# Reshaping a nanobody against a DnaJ-like protein

The target is a DnaJ-like protein from Natrialbaceae, possibly a single domain of it: MSDENTEVTDHIAWPNSFPRTPPAERTSYPGGFQVTRSEAFQNVLEELATWDGITDVQLKSGAEHQTRNPNKPYANASAEDPGVVAYFTKDGEQMAAACDRWDNLRDNAQDLYHFLHETRMQEQ

The starting nanobody, numbered sequentially along its chain: QVQLQESGGGLVQAGGSLRLSCAASGSISSSYTMTWYRQAPGKQREWVATMSSTGALMYASSVEGRFTLSRDNAKNTVYLQMNSLKPEDTAVYYCNLRDLYGSYWGQGTQVTVSS

All structures and binding effects here are computed predictions, not experimental findings.

## CDR2 and target F18

Q: Binder L57 lies against target F18 and P19 and forms a backbone hydrogen bond with target A98. What does L57F do?

A: Predicted binding is essentially unchanged, so the starting design remains the parent for the next round. F57 keeps the backbone bond and meets target W14, F18 and A98, but binder Y59 loses a hydrogen bond to target S17. Gains and losses may cancel.

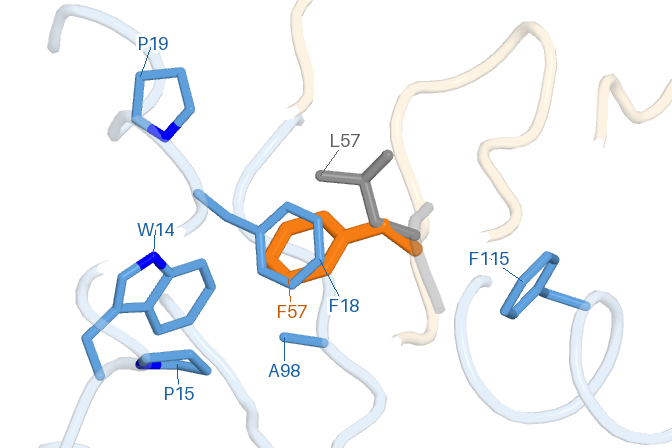
L57F near target W14, F18, P19 and A98, with the old side chain gray, the new one orange and target residues blue. Only one of the repeated predictions is pictured each time, with dashes for its possible hydrogen bonds; the text follows the consensus of the predictions, so the two can differ.

Q: Binder A56 touches target C99 and F115, while binder M58 contacts target M95, A97, F115 and T119. How does A56I/L57G/M58L fare?

A: It is predicted to weaken binding greatly. I56 adds target D111 and L112, and L58 meets target F88, M95 and F115, but G57 only grazes the surface and loses its backbone bond. Flexible glycine may loosen this strand, though no replacement is isolated.

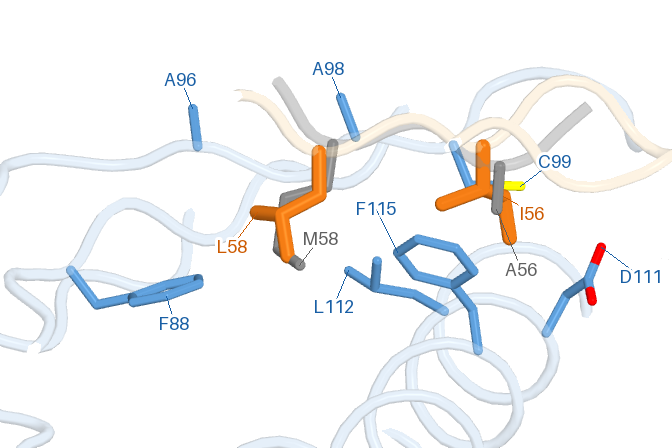
M58L and A56I near target F88, C99, L112 and F115.

Q: Binder Y59 rests on target S17 and F18 and hydrogen-bonds to the S17 backbone. What about Y59I?

A: The replacement is predicted to strengthen binding, and this design becomes the parent. I59 keeps only F18. Binder M58 trades target T119 for W51, and binder T68 reaches target S17. A compact, branched side chain may let the strand settle better, outweighing the lost bond.

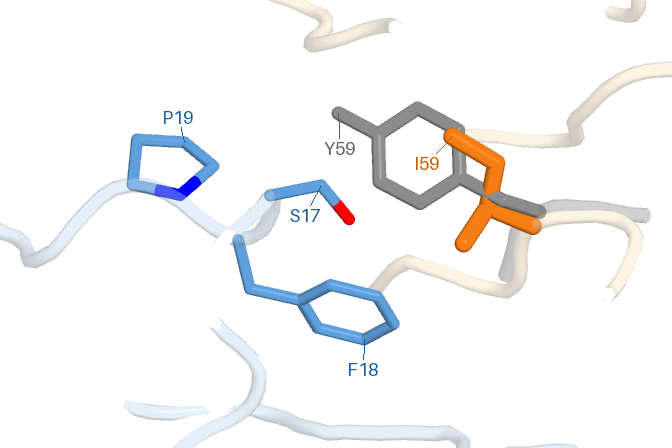
Y59I beside target S17, F18 and P19.

Q: Binder S31, in CDR1, has no lasting target contact; T54 touches target W102 and hydrogen-bonds to D111; L57 sits on target F18. What follows from S31I/T54S/L57M?

A: The trio is predicted to weaken binding, so the parent stays. I31 finds no partner, S54 preserves the threonine's contacts, and M57 adds target P19. These contacts do not explain the decline.

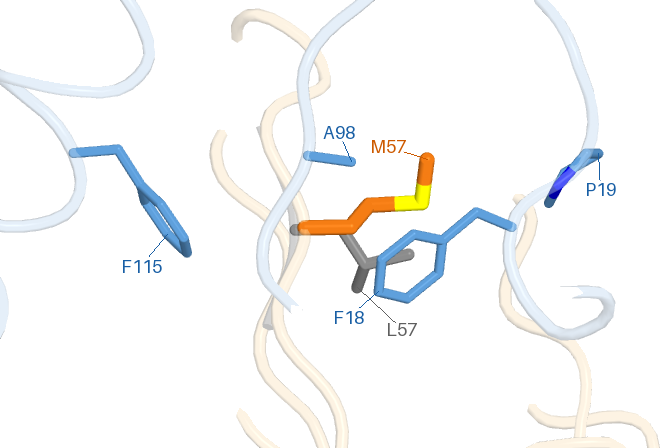
L57M near target F18, P19, A98 and F115.

Q: Binder M34 in CDR1 and S103 in CDR3 make no regular contact with the target, while I59 touches target F18. How does M34L/I59Y/S103D compare?

A: Predicted binding weakens sharply, and the design is set aside. No reliable binding arrangement emerges, so its contacts cannot be read. Undoing Y59I plausibly contributes, but the other replacements may matter too.

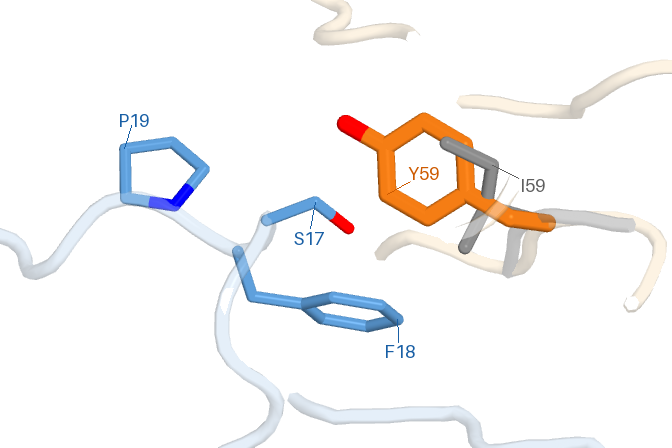
I59Y beside target S17, F18 and P19.

## CDR2 and the target helix around F115

Q: Binder T54 meets target W102 and D111, and A56 meets target C99 and F115. What happens with T54S/A56I?

A: Together they are predicted to weaken binding substantially. S54 keeps the D111 hydrogen bond but leaves W102. I56 adds target D111 and L112, while binder M58 loses target W51 and M95. Extra bulk at 56 may shift the strand in this parent.

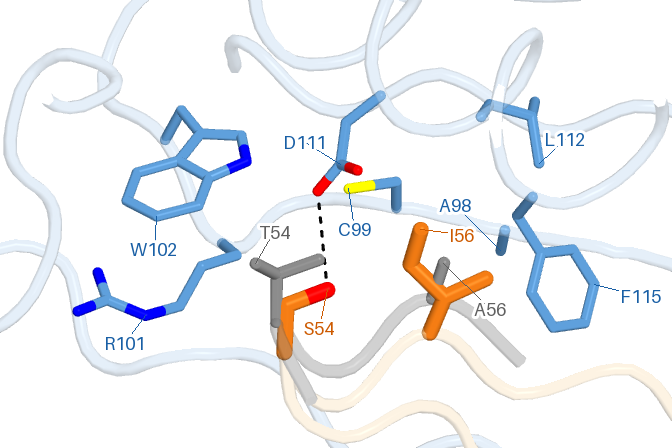
A56I and T54S near target C99, W102, D111, L112 and F115.

Q: Binder T35, in CDR1, just brushes target Q122, and binder T50 and S52 both lean on target F115. What is the effect of T35L/T50R/S52A?

A: A large weakening of binding is predicted. R50 keeps F115, reaches target T119 and forms a salt bridge with E123. A52 still touches F115, but L35 has no stable partner and binder M58 loses target M95. The long arginine may be awkward here despite its charge pairing, though all three replacements remain suspects.

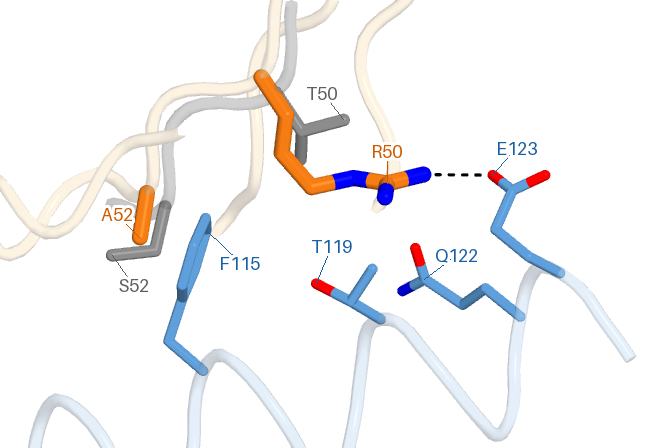
T50R and S52A near target F115, T119, Q122 and E123.

Q: Binder A56 contacts target C99 and F115, and L57 contacts target F18 and the A98 backbone. Where does A56I/L57M lead?

A: This pair is predicted to weaken binding. I56 adds target D111 and L112, M57 adds P19, and binder I59 and S61 gain backbone bonds to target A96 and Q94. However, binder M58 again loses target W51 and M95, and S61 loses its bond to target E93. The strand seems to trade side-chain fit for backbone pairing.

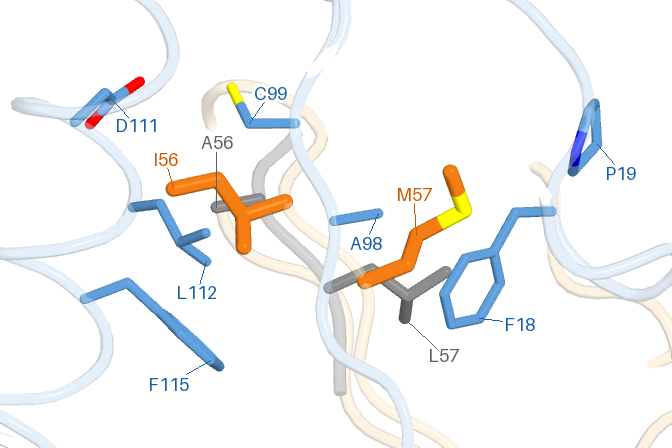
L57M and A56I near target F18, P19, C99, L112 and F115.

Q: Binder T50 and S52 both contact the ring of target F115. What does T50S/S52G do?

A: Binding is predicted to weaken markedly. S50 stays on F115, but G52 hardly reaches it. The backbone bonds to target A96 and Q94 appear again, while binder M58 loses target M95. Trimming both side chains probably leaves the ring poorly supported.

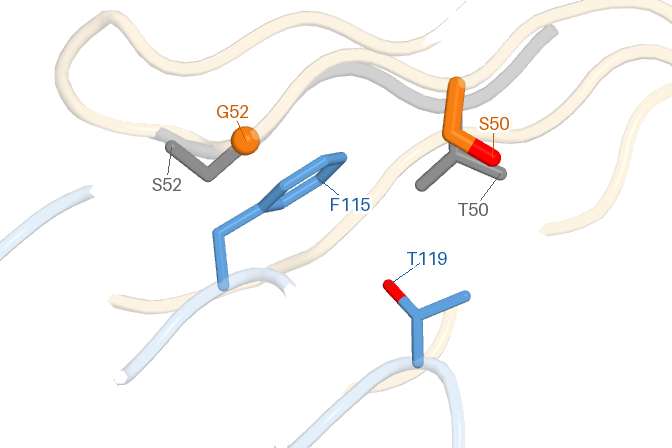
T50S and S52G near target F115 and T119.

Q: Binder A56 sits against target C99 and F115. How does A56I do alone?

A: It is predicted to weaken binding greatly, leaving the Y59I design as parent. I56 touches target C99, D111, L112 and F115, but binder M58 loses target W51 and M95. In this parent, filling one site appears to cost packing at the next.

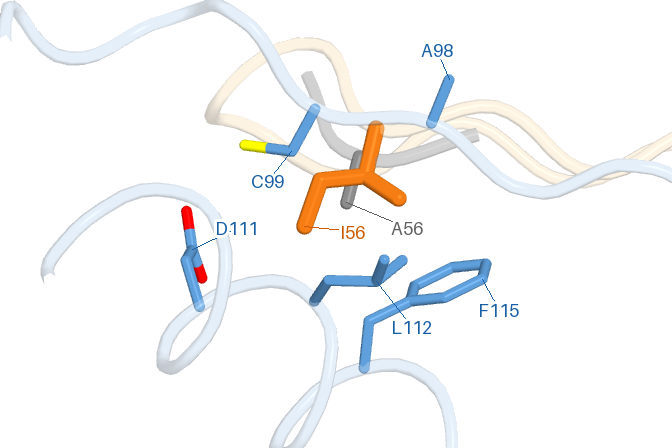
A56I near target C99, D111, L112 and F115.

## CDR1 and the neighbouring loops

Q: Binder S31 has no consistent partner on the target. What comes of S31I alone?

A: The replacement is predicted to weaken binding. I31 also lacks a partner, and binder M58 regains target T119, which offers no clear explanation. An unpaired hydrophobic side chain may simply bring no benefit in place of serine.

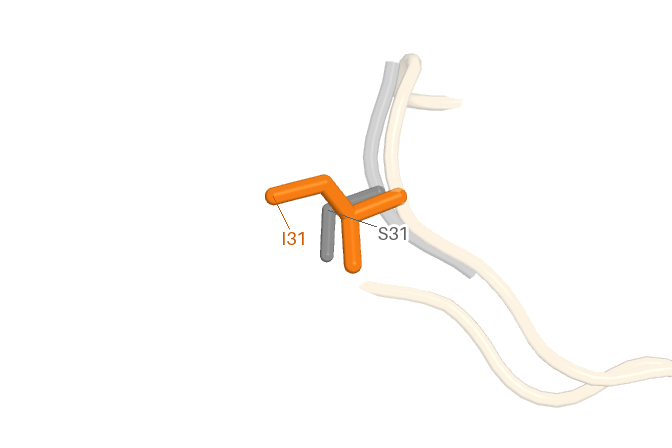
S31I, with no target residue close enough to be drawn.

Q: Binder A56 touches target C99 and F115, and I59 touches target F18. What about A56V/I59Y?

A: Predicted binding weakens considerably, and the parent is retained. V56 reaches nothing beyond alanine's partners. Y59 recovers its bond to target S17, but the contacts with target W51 and S17 that binder M58 and T68 gained through Y59I disappear. The reversal probably accounts for part of the loss.

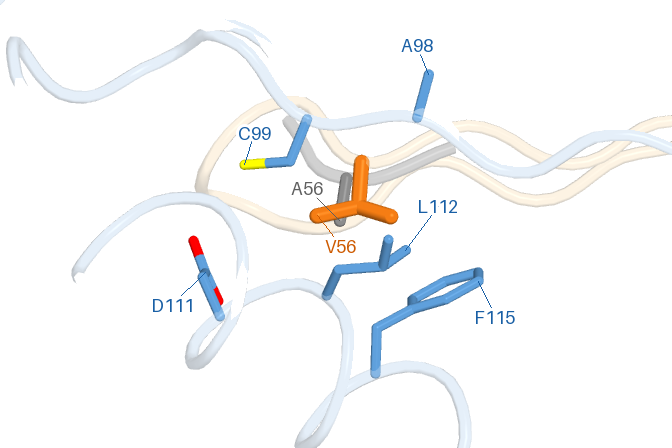
A56V near target C99, L112 and F115.

Q: Binder S31 lacks a regular contact, and T33 hydrogen-bonds to target Q122. What does S31I/T33Y bring?

A: The pair is predicted to strengthen binding and is carried into the new parent. Y33 gives up that bond to lie against target F115 and E118, while I31 grazes target Y29. Since S31I alone was unfavorable, the gain likely depends on tyrosine, whose broad ring can cover more of the helix.

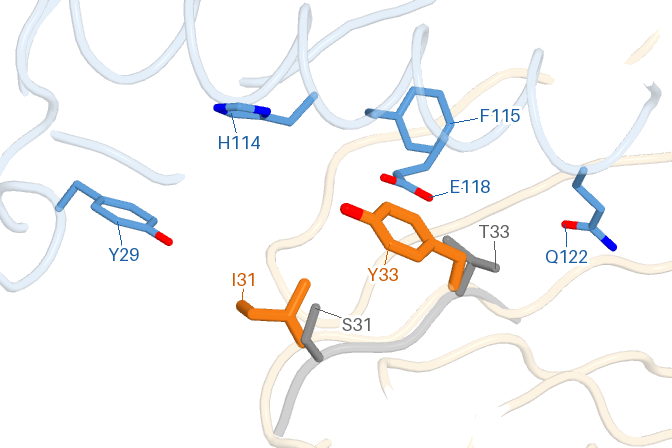
T33Y and S31I near target Y29, F115, E118 and Q122.

Q: Binder L57 and I59 both rest on target F18, and L57 bonds to the backbone of target A98. How does L57T/I59Y fare?

A: It is predicted to weaken binding severely, with no trustworthy model of the complex. Threonine offers F18 less hydrophobic surface, and tyrosine at 59 has been unfavorable before. Either could contribute.

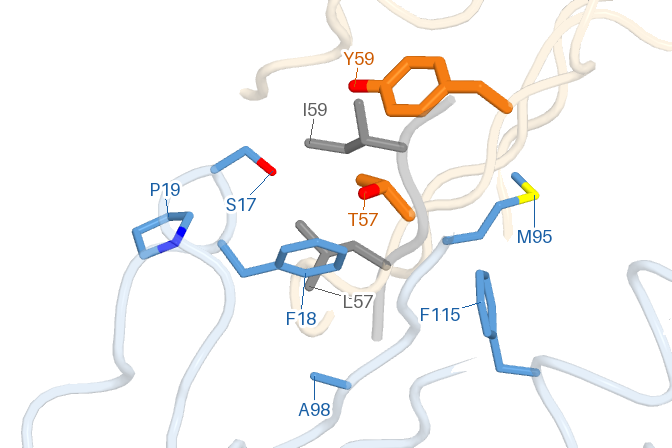
L57T and I59Y near target S17, F18, P19 and A98.

Q: Binder T50 touches target F115, I59 touches target F18, and R98 in CDR3 forms a salt bridge with target E118. What follows from T50I/I59F/R98N?

A: Much weaker binding is predicted, so the parent stands. I50 adds target T119, and F59 keeps F18. N98 hydrogen-bonds to target Q122, but the salt bridge and binder N96's bond to Q122 are gone. The lost charge pair and the return of a ring at 59 are both plausible costs.

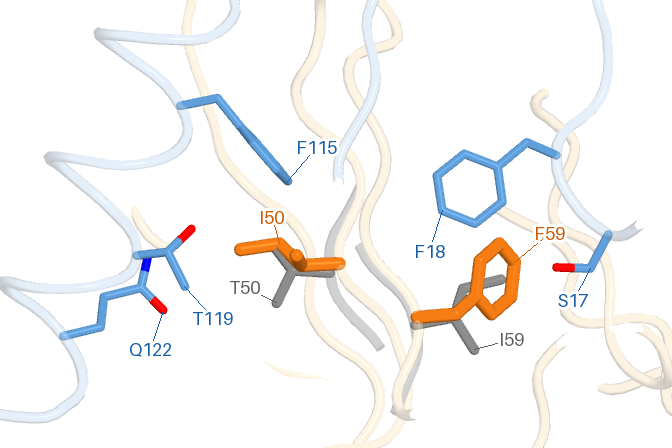
I59F and T50I near target F18, F115, T119 and Q122.

## The patch around target C99 and L112

Q: Binder T54 contacts target W102 and D111, A56 contacts target C99 and F115, and L57 contacts target F18 and A98. What does T54S/A56I/L57M do?

A: The combination is predicted to strengthen binding and becomes the parent. S54 keeps its partners and adds target R101, I56 adds D111 and L112, and M57 holds F18 without the A98 backbone bond. Binder I31 and T35 settle against target Y29 and Q122, and binder W47 moves from target M95 to T119.

Each replacement appeared earlier in unfavorable designs. This time binder M58 gives up target A97 but keeps W51 and M95. The changed CDR1, the three replacements acting together, or both may let isoleucine fit.

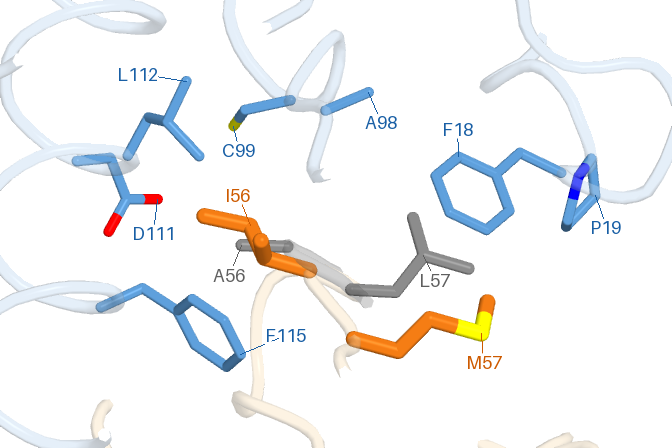
A56I and L57M near target F18, C99, D111, L112 and F115.

Q: Binder Y33 covers target F115 and E118, M51 skims F115, and I56 contacts target C99, D111, L112 and F115. What about Y33W/M51L/I56M?

A: These replacements are predicted to weaken binding greatly and are dropped. The binder's placement is too uncertain to interpret. A larger ring at 33 or a longer chain at 56 might disturb the fit around F115, but no cause is isolated.

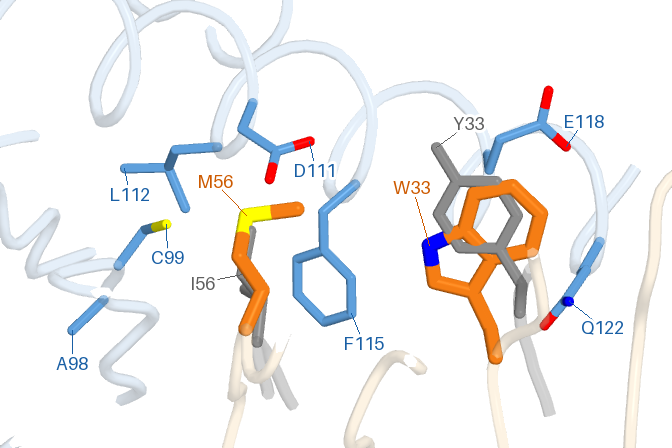
I56M and Y33W near target C99, L112, F115 and E118.

Q: Binder Y33 and I56 share target F115, while T35 touches and hydrogen-bonds to target Q122. How does Y33R/T35S/I56L compare?

A: Predicted binding weakens steeply, again without a dependable complex, and the parent is kept. Arginine removes the aromatic ring, serine removes a methyl group, and leucine moves the branch point. Any of these might spoil the packing.

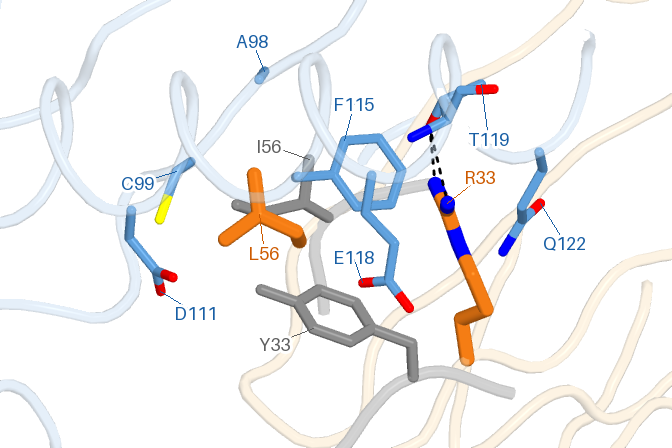
I56L and Y33R near target C99, F115, E118 and Q122.

## What this target wants

The best design overall carries S31I/T33Y/T54S/A56I/L57M/Y59I. It has a confidently modelled interface and is predicted to bind far more strongly than the start.

Its sequence: QVQLQESGGGLVQAGGSLRLSCAASGSISSIYYMTWYRQAPGKQREWVATMSSSGIMMIASSVEGRFTLSRDNAKNTVYLQMNSLKPEDTAVYYCNLRDLYGSYWGQGTQVTVSS

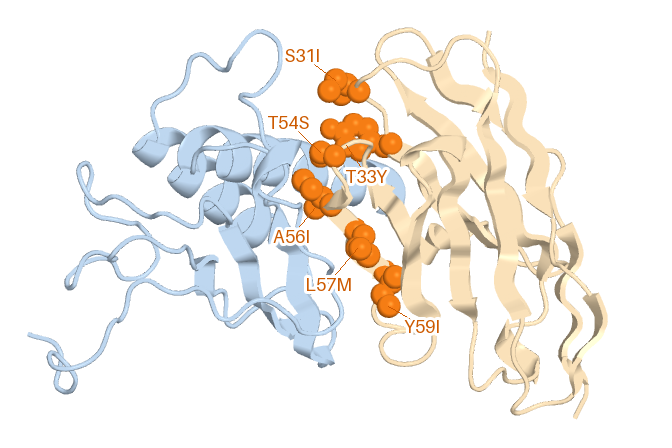
The final complex, with the target pale blue, the binder pale orange and side chains that differ from the start as orange spheres.

The predictions favor surrounding target F115 with binder tyrosine at 33, small hydroxyl-bearing residues at 50 and 52, isoleucine at 56 and methionine at 58. Isoleucine at 56 is conditional: it appears in a favorable design only alongside the changed CDR1, S54 and M57. Binder M58 also contacts target W51 and M95, and losing M95 repeatedly accompanies weaker predicted binding.

Toward target F18, the predictions favor a sizeable hydrophobic residue at binder 57, with isoleucine over tyrosine at 59. The favored design also keeps polar partners: binder S54 for target D111, T35 and T50 for target Q122, and R98 for target E118.

The predictions discourage a ring at binder 59, glycine at 52 or 57, and changes to T50, although most of that evidence comes from combined replacements. They also discourage hydrophobic additions that find no partner, and extra contacts that cost a neighbouring residue its fit.